The target is a DUF4864 domain-containing protein from Rhodobacterales.

Target sequence: MKKILAAFLIIMLSTASVSSNETEYQKVIRSQIEAFSNDDMETAFEFASPSIKSIFGNYIRFGSMVRQGYPMVFRQKNLTFKETKSKNSVAFQNVLIEDLSGDLHLLRYRLILLKGSWKIAGVEFLRTEIMAI

Starting nanobody sequence: QVQLQESGGGSVQAGGSLKLSCAASGRISSVFLMGWFRQAPGQDREFVATILYNGGALYADSVKGRFTISRDNAKNTGYLQMNSLKPEDTAVYYCAALVDTDDDDGDYPPYWGQGTQVTVSS

Predicted complex (target, then binder):
Amino acid sequence: MKKILAAFLIIMLSTASVSSNETEYQKVIRSQIEAFSNDDMETAFEFASPSIKSIFGNYIRFGSMVRQGYPMVFRQKNLTFKETKSKNSVAFQNVLIEDLSGDLHLLRYRLILLKGSWKIAGVEFLRTEIMAI
Amino acid sequence: QVQLQESGGGSVQAGGSLKLSCAASGRISSVFLMGWFRQAPGQDREFVATILYNGGALYADSVKGRFTISRDNAKNTGYLQMNSLKPEDTAVYYCAALVDTDDDDGDYPPYWGQGTQVTVSS
Repeated sequence: MKKILAAFLIIMLSTASVSSNETEYQKVIRSQIEAFSNDDMETAFEFASPSIKSIFGNYIRFGSMVRQGYPMVFRQKNLTFKETKSKNSVAFQNVLIEDLSGDLHLLRYRLILLKGSWKIAGVEFLRTEIMAI
Repeated sequence: QVQLQESGGGSVQAGGSLKLSCAASGRISSVFLMGWFRQAPGQDREFVATILYNGGALYADSVKGRFTISRDNAKNTGYLQMNSLKPEDTAVYYCAALVDTDDDDGDYPPYWGQGTQVTVSS
């Protein structure tokens, strides 16, 4: 009885706390960053758009390029979703990453919706004045 | 609406050097990524190098240490400095770019240049 009720409450709390305030494309960004943090380049590559995949050809080359250009997505103290905008099948999401040194990086993700799945089509740094606190 | 114009190809003897350029023009907000690929007759197109807007660069193992990719963001132009050239570097070299045009039209296919011939003789 008590164990069944506790399991049921845990399930309900899990669904209620889905981080459901996150959009589907925010979940994609978080999942890709979690894959990078686990050194799982193959999973991270599957979130990339067809154009990104075509340039890099495989997850090893993709992972190497991301490590060169965006090392903060591999290890972070904190990740915060900032301003977002979506229209039709395109979304832009600003992501603030605090790296392990405490430095702040503001990234703008471009995402596209393909066959019901959001894919990451680009990432760019935003200017430092946006990152002033 | 974006065009890539390659230049700097030609013929050299083994051990020589060439510098390729790729100028992007058109409606460009930024060039996220520029890259070089090459194709020898009867072979598949091969990755050579890429460079991100922030300067992060990646090279194929076959060219690492001999080739240097760079870019001038103000000119939307990428460069490939090719040193210590070998006959096996003989190919048509293609520039590729992923470009932000400020249009909200989804994923951009890579833009490609027309190719420039590089010939390295023994």

All structures here were generated by a model, and all effects on binding were predicted from them rather than measured.

## Variant 1: D104Q and P109A

With D104Q and P109A, both in CDR3, the nanobody ranked worse than the starting design. (Residues are numbered sequentially along each chain, not by an antibody scheme.) Asp104 had brushed the target's Val90 and Phe92, whereas Gln104 found no lasting partner. Ala109, like the proline, only grazed target Ser51. The whole binder shifted, however, and its Leu33, Phe47 and Leu52 lost or exchanged contacts, suggesting that peripheral loop residues can influence how it sits.

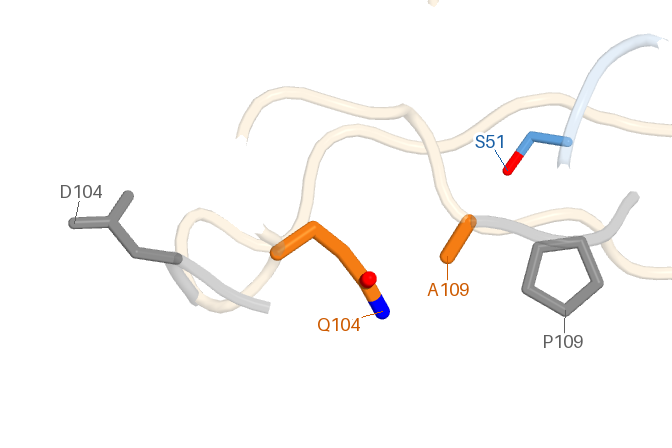
D104Q and P109A near target Ser51, with the old binder laid onto the new pose, old side chains in gray, new ones in orange and target residues in blue. The close-ups each come from a single predicted structure, whose polar contacts are dashed; the description keeps to bonds found in a majority of the models.

## Variant 2: L98V and G106K

The calculation strongly disfavored the CDR3 pair L98V and G106K. Leu98 had rested against Ser51, Ile52 and Ile55 on a target helix, and the shorter valine no longer reached Ile55. Lys106 stayed at the margin, while binder Asp107 lost a hydrogen bond to target Ser51. Poorer hydrophobic coverage of the helix is a plausible cause, though the lysine may have contributed.

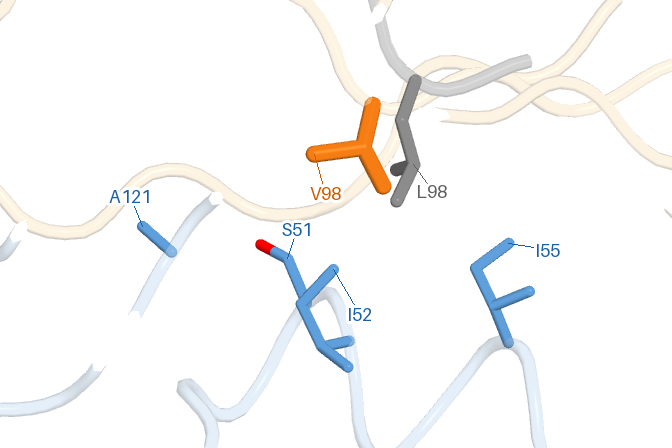
L98V beside target Ser51, Ile52, Ile55 and Ala121.

## Variant 3: L58Y and D104I

Combining L58Y in CDR2 with D104I in CDR3 gave a design that ranked far worse than the start. Leu58 had lain across the target's helical Arg61, Ser64 and Met65. Tyrosine lost Met65, perhaps because its rigid ring fitted that surface poorly. Ile104 gained contact with target Lys87, and new hydrogen bonds appeared elsewhere, so added contacts alone were no sign of improvement.

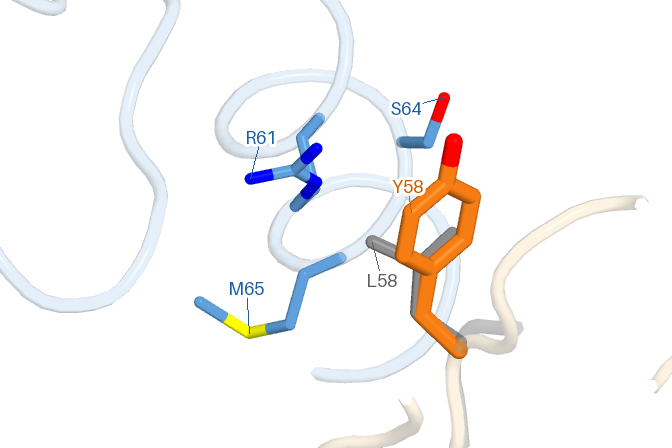
L58Y against target Arg61, Ser64 and Met65.

## Variant 4: D107E and P109T

D107E and P109T, in CDR3, made binding much less likely, by the model. Glu107 kept the aspartate's hydrogen bonds to target Ser49 and Ser51 and its contact with Ile112. Thr109 gave up only a faint touch on Ser51. These contacts did not explain so large a drop.

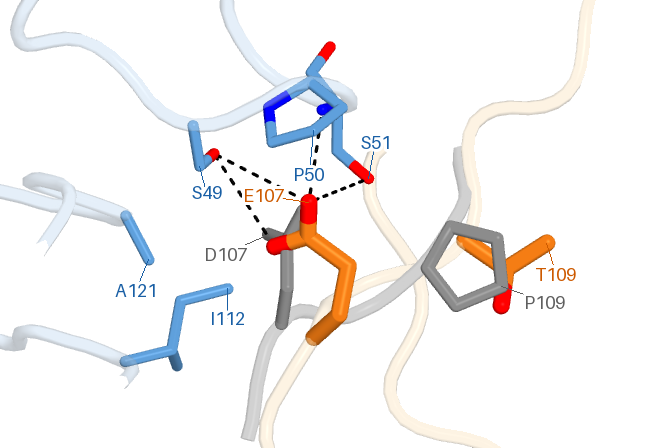
D107E and P109T near target Ser49, Pro50, Ser51 and Ile112.

## Variant 5: N54H and D100L

The variant carrying N54H in CDR2 and D100L in CDR3 ranked better than the start. His54 preserved the asparagine's hydrogen bond to the backbone of target Gly69 and its contact with Phe125, and also settled against Gly69 and Tyr70. Asp100 had sat close to the target's Glu124, another negative charge, whereas neutral Leu100 lightly touched target Arg110, Ala121 and Gly122. Closer packing, relief of repulsion or both could account for the gain. Both substitutions were carried forward.

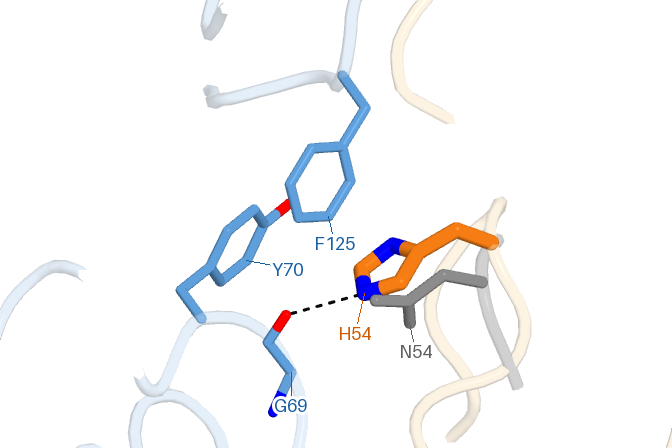
N54H among target Gly69, Tyr70 and Phe125.

## Variant 6: H54R and Y108R

Against this new best design, H54R in CDR2 and Y108R in CDR3 were disfavored. The binder's Arg54 still met target Phe125 but lost the Gly69 hydrogen bond and the fit against Gly69 and Tyr70. Binder position 108 kept its backbone hydrogen bond to target Ser51, but no longer leaned on target Arg110. An aromatic ring probably makes a better neighbor for that arginine than another positive charge does.

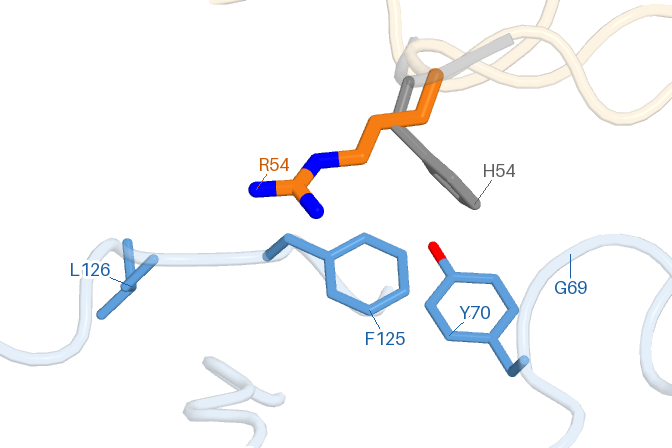
H54R with target Gly69, Tyr70, Phe125 and Leu126.

## Variant 7: A96P and D105G

A96P and D105G, both in CDR3, ranked worse than the best design so far. Pro96 pressed against target Ile55, which alanine had only skimmed, but the binder's framework Phe37 lost its own contact there. Position 105 remained peripheral. Proline restricts a backbone and glycine loosens it, so altered loop behavior is a possible cause.

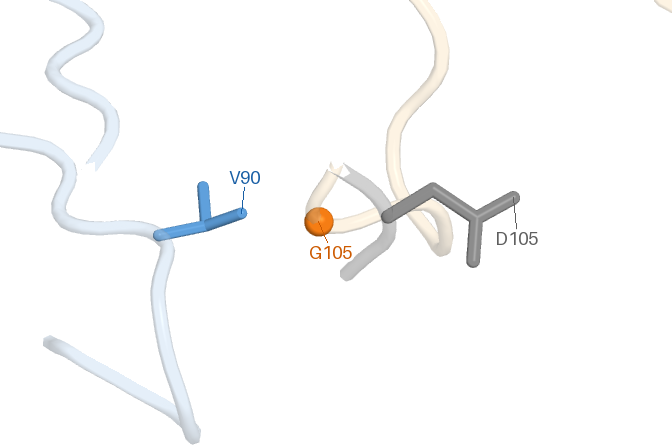
D105G near target Val90.

## Variant 8: F32W and L58N

By the model, F32W in CDR1 and L58N in CDR2 made the nanobody more likely to bind. Phe32 had lacked a stable partner. Trp32 nestled against target Ile52, Tyr70, Gly122 and Val123, with hydrogen bonds to Tyr70 and the Val123 backbone. Tryptophan offers both a larger ring system and an NH donor that phenylalanine lacks.

Asn58 retained the leucine's contacts with target Ser64 and Met65, and hydrogen-bonded to Ser64 and the Arg61 backbone. Either substitution could have driven the improvement, and both joined the best design so far.

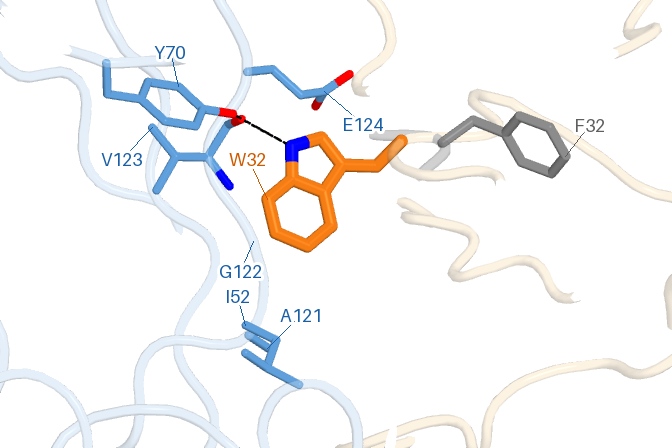
F32W with target Ile52, Tyr70 and Ala121 through Glu124.

## Variant 9: L100N and P110A

The CDR3 substitutions L100N and P110A were disfavored by the calculation. In the best design so far, Leu100 lay against target Gly122 and Glu124, and Pro110 against target Ile55. Asn100 and Ala110 made only glancing contacts, and binder Asn58 lost its bond to the target's Arg61 backbone. The loss of nonpolar bulk at either position may have loosened the fit.

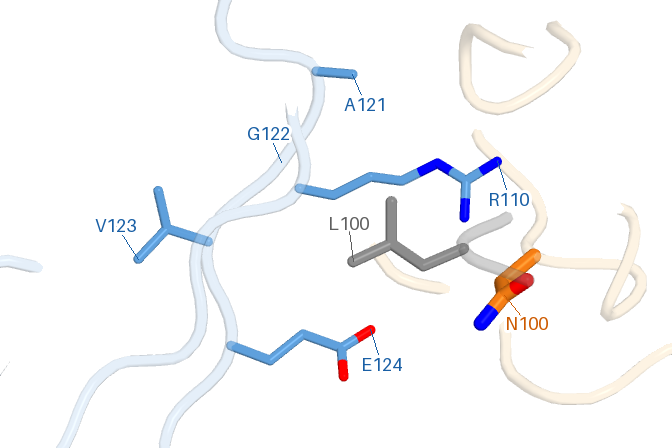
L100N near target Arg110 and Ala121 through Glu124.

## Variant 10: L98M and D104N

L98M with D104N, again in CDR3, left the ranking about level, and neither was kept. Methionine covered target Ser51, Ile52 and Ile55 as leucine had, which fits the idea that reach matters here. Asn104 traded the aspartate's salt bridge with target Lys87 for a backbone hydrogen bond to target Arg110. Binder Trp32 also eased away from target Tyr70, without an evident net cost.

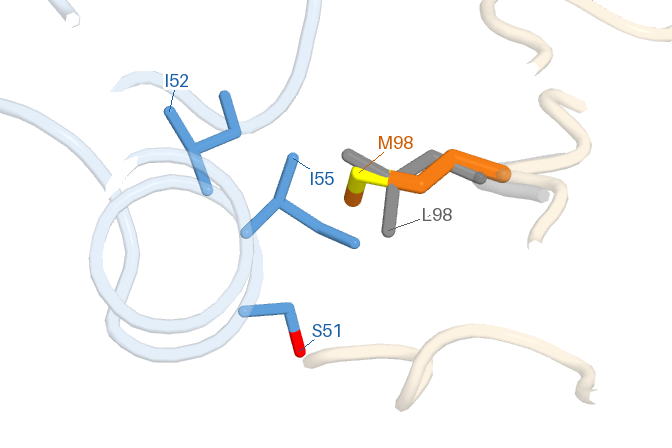
L98M against target Ser51, Ile52 and Ile55.

## Variant 11: W32Y and L52R

The design with W32Y in CDR1 and L52R in CDR2 ranked far worse. The model could not place this binder reliably, so its new contacts were unknown. Both Trp32 and Leu52 had touched target Tyr70, and Leu52 also met target Met65. Shrinking the ring, bringing a charge onto that largely nonpolar patch, or both may have undermined the interface.

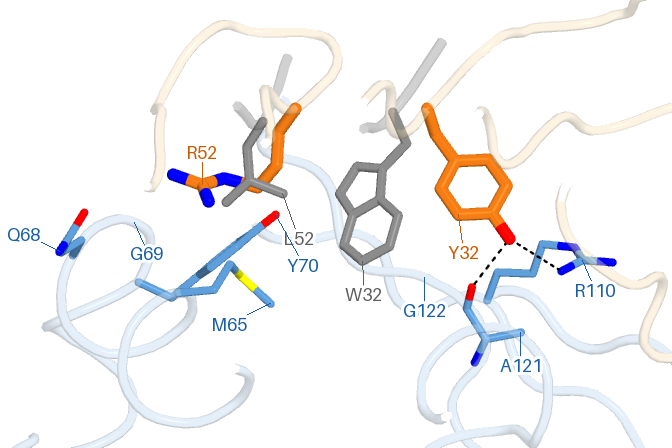
W32Y and L52R, with target residues including Met65, Tyr70 and Gly122.

## Variant 12: D102S and D107H

The calculation neither favored nor disfavored D102S and D107H in CDR3, and the pair was not retained. Ser102 gave up a salt bridge with target Arg108, while His107 lost the aspartate's hydrogen bonds to target Ser51 and its contact with Ile112. These interactions seemed dispensable, perhaps because polar groups must shed water to make them.

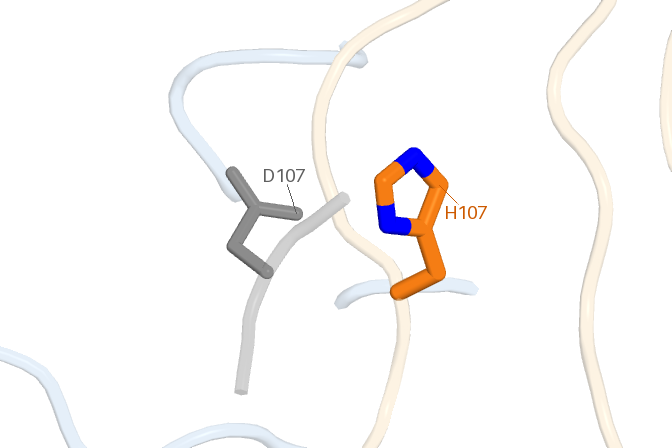
D107H, with the old binder laid onto the new pose and no target residue close enough to draw.

## Variant 13: L100I and P110G

Predicted binding became much less likely with L100I and P110G in CDR3. Isoleucine, which branches closer to the backbone than leucine, kept target Glu124 but lost Gly122. Gly110 had no side chain to meet target Ile55, and binder Thr50 and Asn58 also lost contacts. As in variant 9, a smaller residue at binder position 110 accompanied a drop, but position 100 changed both times.

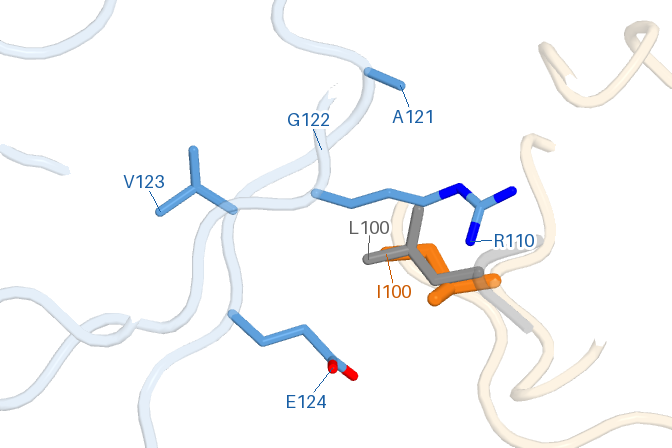
L100I beside target Arg110 and Ala121 through Glu124.

## Variant 14: H54F and A57T

H54F and A57T, both in CDR2, were heavily disfavored. No dependable arrangement of the complex emerged. Phenylalanine is aromatic but cannot supply histidine's side-chain hydrogen bonding, so the link to the target's Gly69 backbone may have mattered. Ala57 had only brushed target Gln68, although a bulkier threonine there could also have interfered.

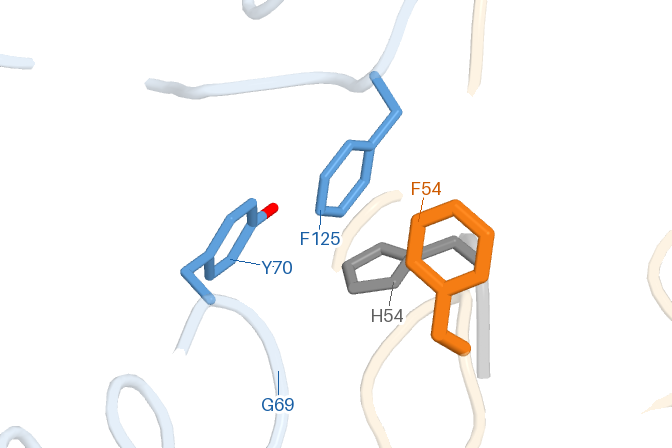
H54F with target Gly69, Tyr70 and Phe125.

## Variant 15: S30N and G106F

S30N in CDR1 and G106F in CDR3 ranked about the same as the best design so far, which stayed in place. Asn30 turned a faint contact with target Glu124 into a hydrogen bond. Phe106 lost the glycine's backbone hydrogen bond to target Arg110 and merely grazed it. The gain and loss may have cancelled, or both may have been minor.

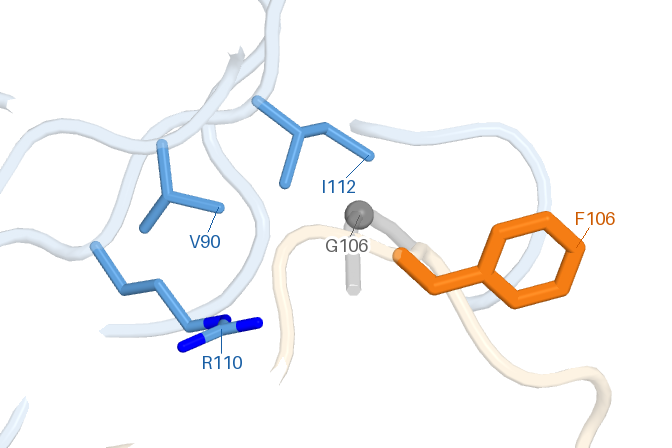
G106F near target Val90, Arg110 and Ile112.

## Variant 16: W32L and N58I

With W32L in CDR1 and N58I in CDR2, the model judged binding less likely. Leu32 lost the tryptophan's hydrogen bonds and only skimmed the target strand from Ala121 to Val123. Ile58 touched target Phe56, Arg61, Ser64 and Met65 but could not reproduce the asparagine's hydrogen bonds. Hydrophobic character alone appeared insufficient for this pair of positions.

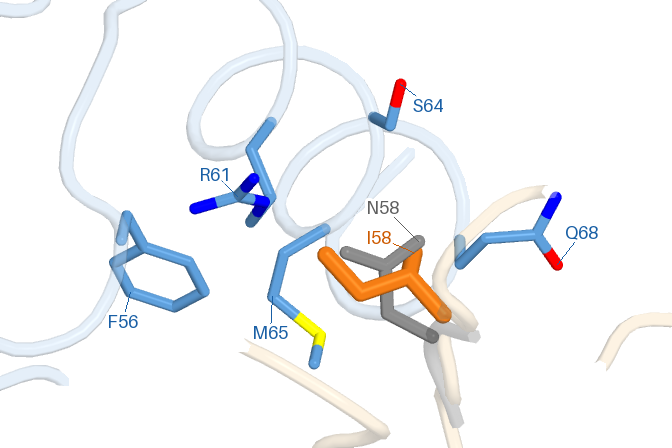
N58I among target Phe56, Arg61, Ser64, Met65 and Gln68.

## Variant 17: P109T and P110L

The calculation favored P109T and P110L, at adjacent CDR3 positions. Thr109 remained as marginal to target Ser51 as the proline had been, while Leu110 kept target Ile55 and extended to Ser54. Elsewhere, binder Leu33 gained contact with target Ile55, and binder Tyr53 met target Glu124 and bonded to the Phe125 backbone, although binder Thr50 and Asn58 lost contacts. Fuller coverage of the helix by leucine is a reasonable explanation, but removing the prolines may also have let the loop settle differently. Both substitutions were carried forward.

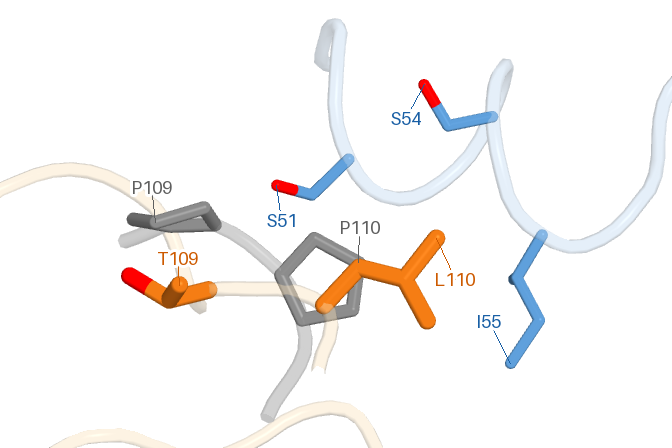
P110L and P109T beside target Ser51, Ser54 and Ile55.

## Variant 18: A96K and D104A

A96K together with D104A, both in CDR3, ranked worse than the best design so far. Lys96 reached target Ile55 more fully than alanine had. Ala104, replacing an aspartate that brushed target Lys87 and Val90, made a backbone hydrogen bond to target Arg110. However, binder Asp103 and Asp105 lost their backbone bonds to that arginine, and Asp103 its salt bridge with it. This rearrangement, or a charge beside nonpolar Ile55, may explain the decline.

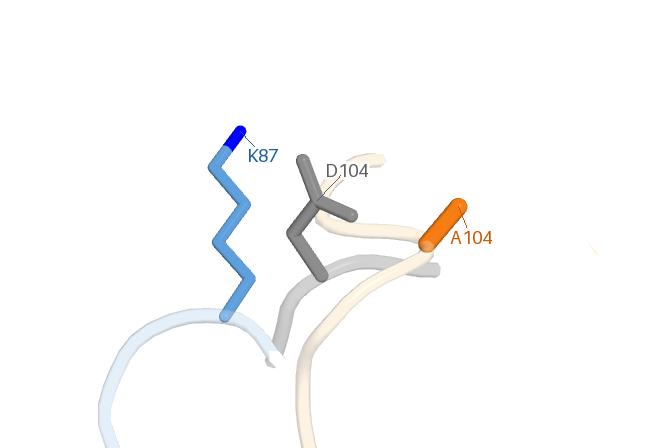
D104A near target Lys87.

## The resulting design

The overall best was variant 17, which carried F32W, N54H, L58N, D100L, P109T and P110L. It ranked far better than the start, and its interface was predicted with confidence.

Final sequence: QVQLQESGGGSVQAGGSLKLSCAASGRISSVWLMGWFRQAPGQDREFVATILYHGGANYADSVKGRFTISRDNAKNTGYLQMNSLKPEDTAVYYCAALVLTDDDDGDYTLYWGQGTQVTVSS

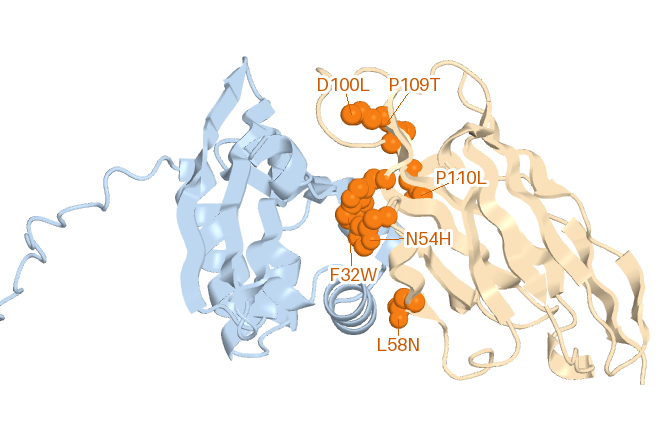
The final complex, with the target in pale blue, the binder in pale orange and side chains that differ from the start as orange spheres.

## What the predictions favor

Because substitutions came in pairs, preferences at single positions are inferences. The predictions favor nonpolar coverage of the target helix around Ile55, supplied by binder Leu33, Phe37, Leu98 and Leu110. Methionine appears acceptable at position 98. Around target Gly69, Tyr70 and the nearby strand, they favor rings that can also hydrogen-bond, namely binder Trp32 and His54, supported by Leu52 and Tyr53. They also favor asparagine at binder position 58, facing target Ser64, and leucine at 100, where aspartate faced a like charge.

The changes to avoid, by the model, are shorter side chains at binder positions 98 and 110, smaller replacements for Trp32, arginine at 52 or 108, arginine or phenylalanine at 54, and proline or lysine at 96. The binder's acidic CDR3 stretch contacts target Ser51, Arg108 and Arg110, but it calls for caution: some of its polar contacts were lost without a predicted penalty, while a variant that preserved those of position 107 ranked far worse.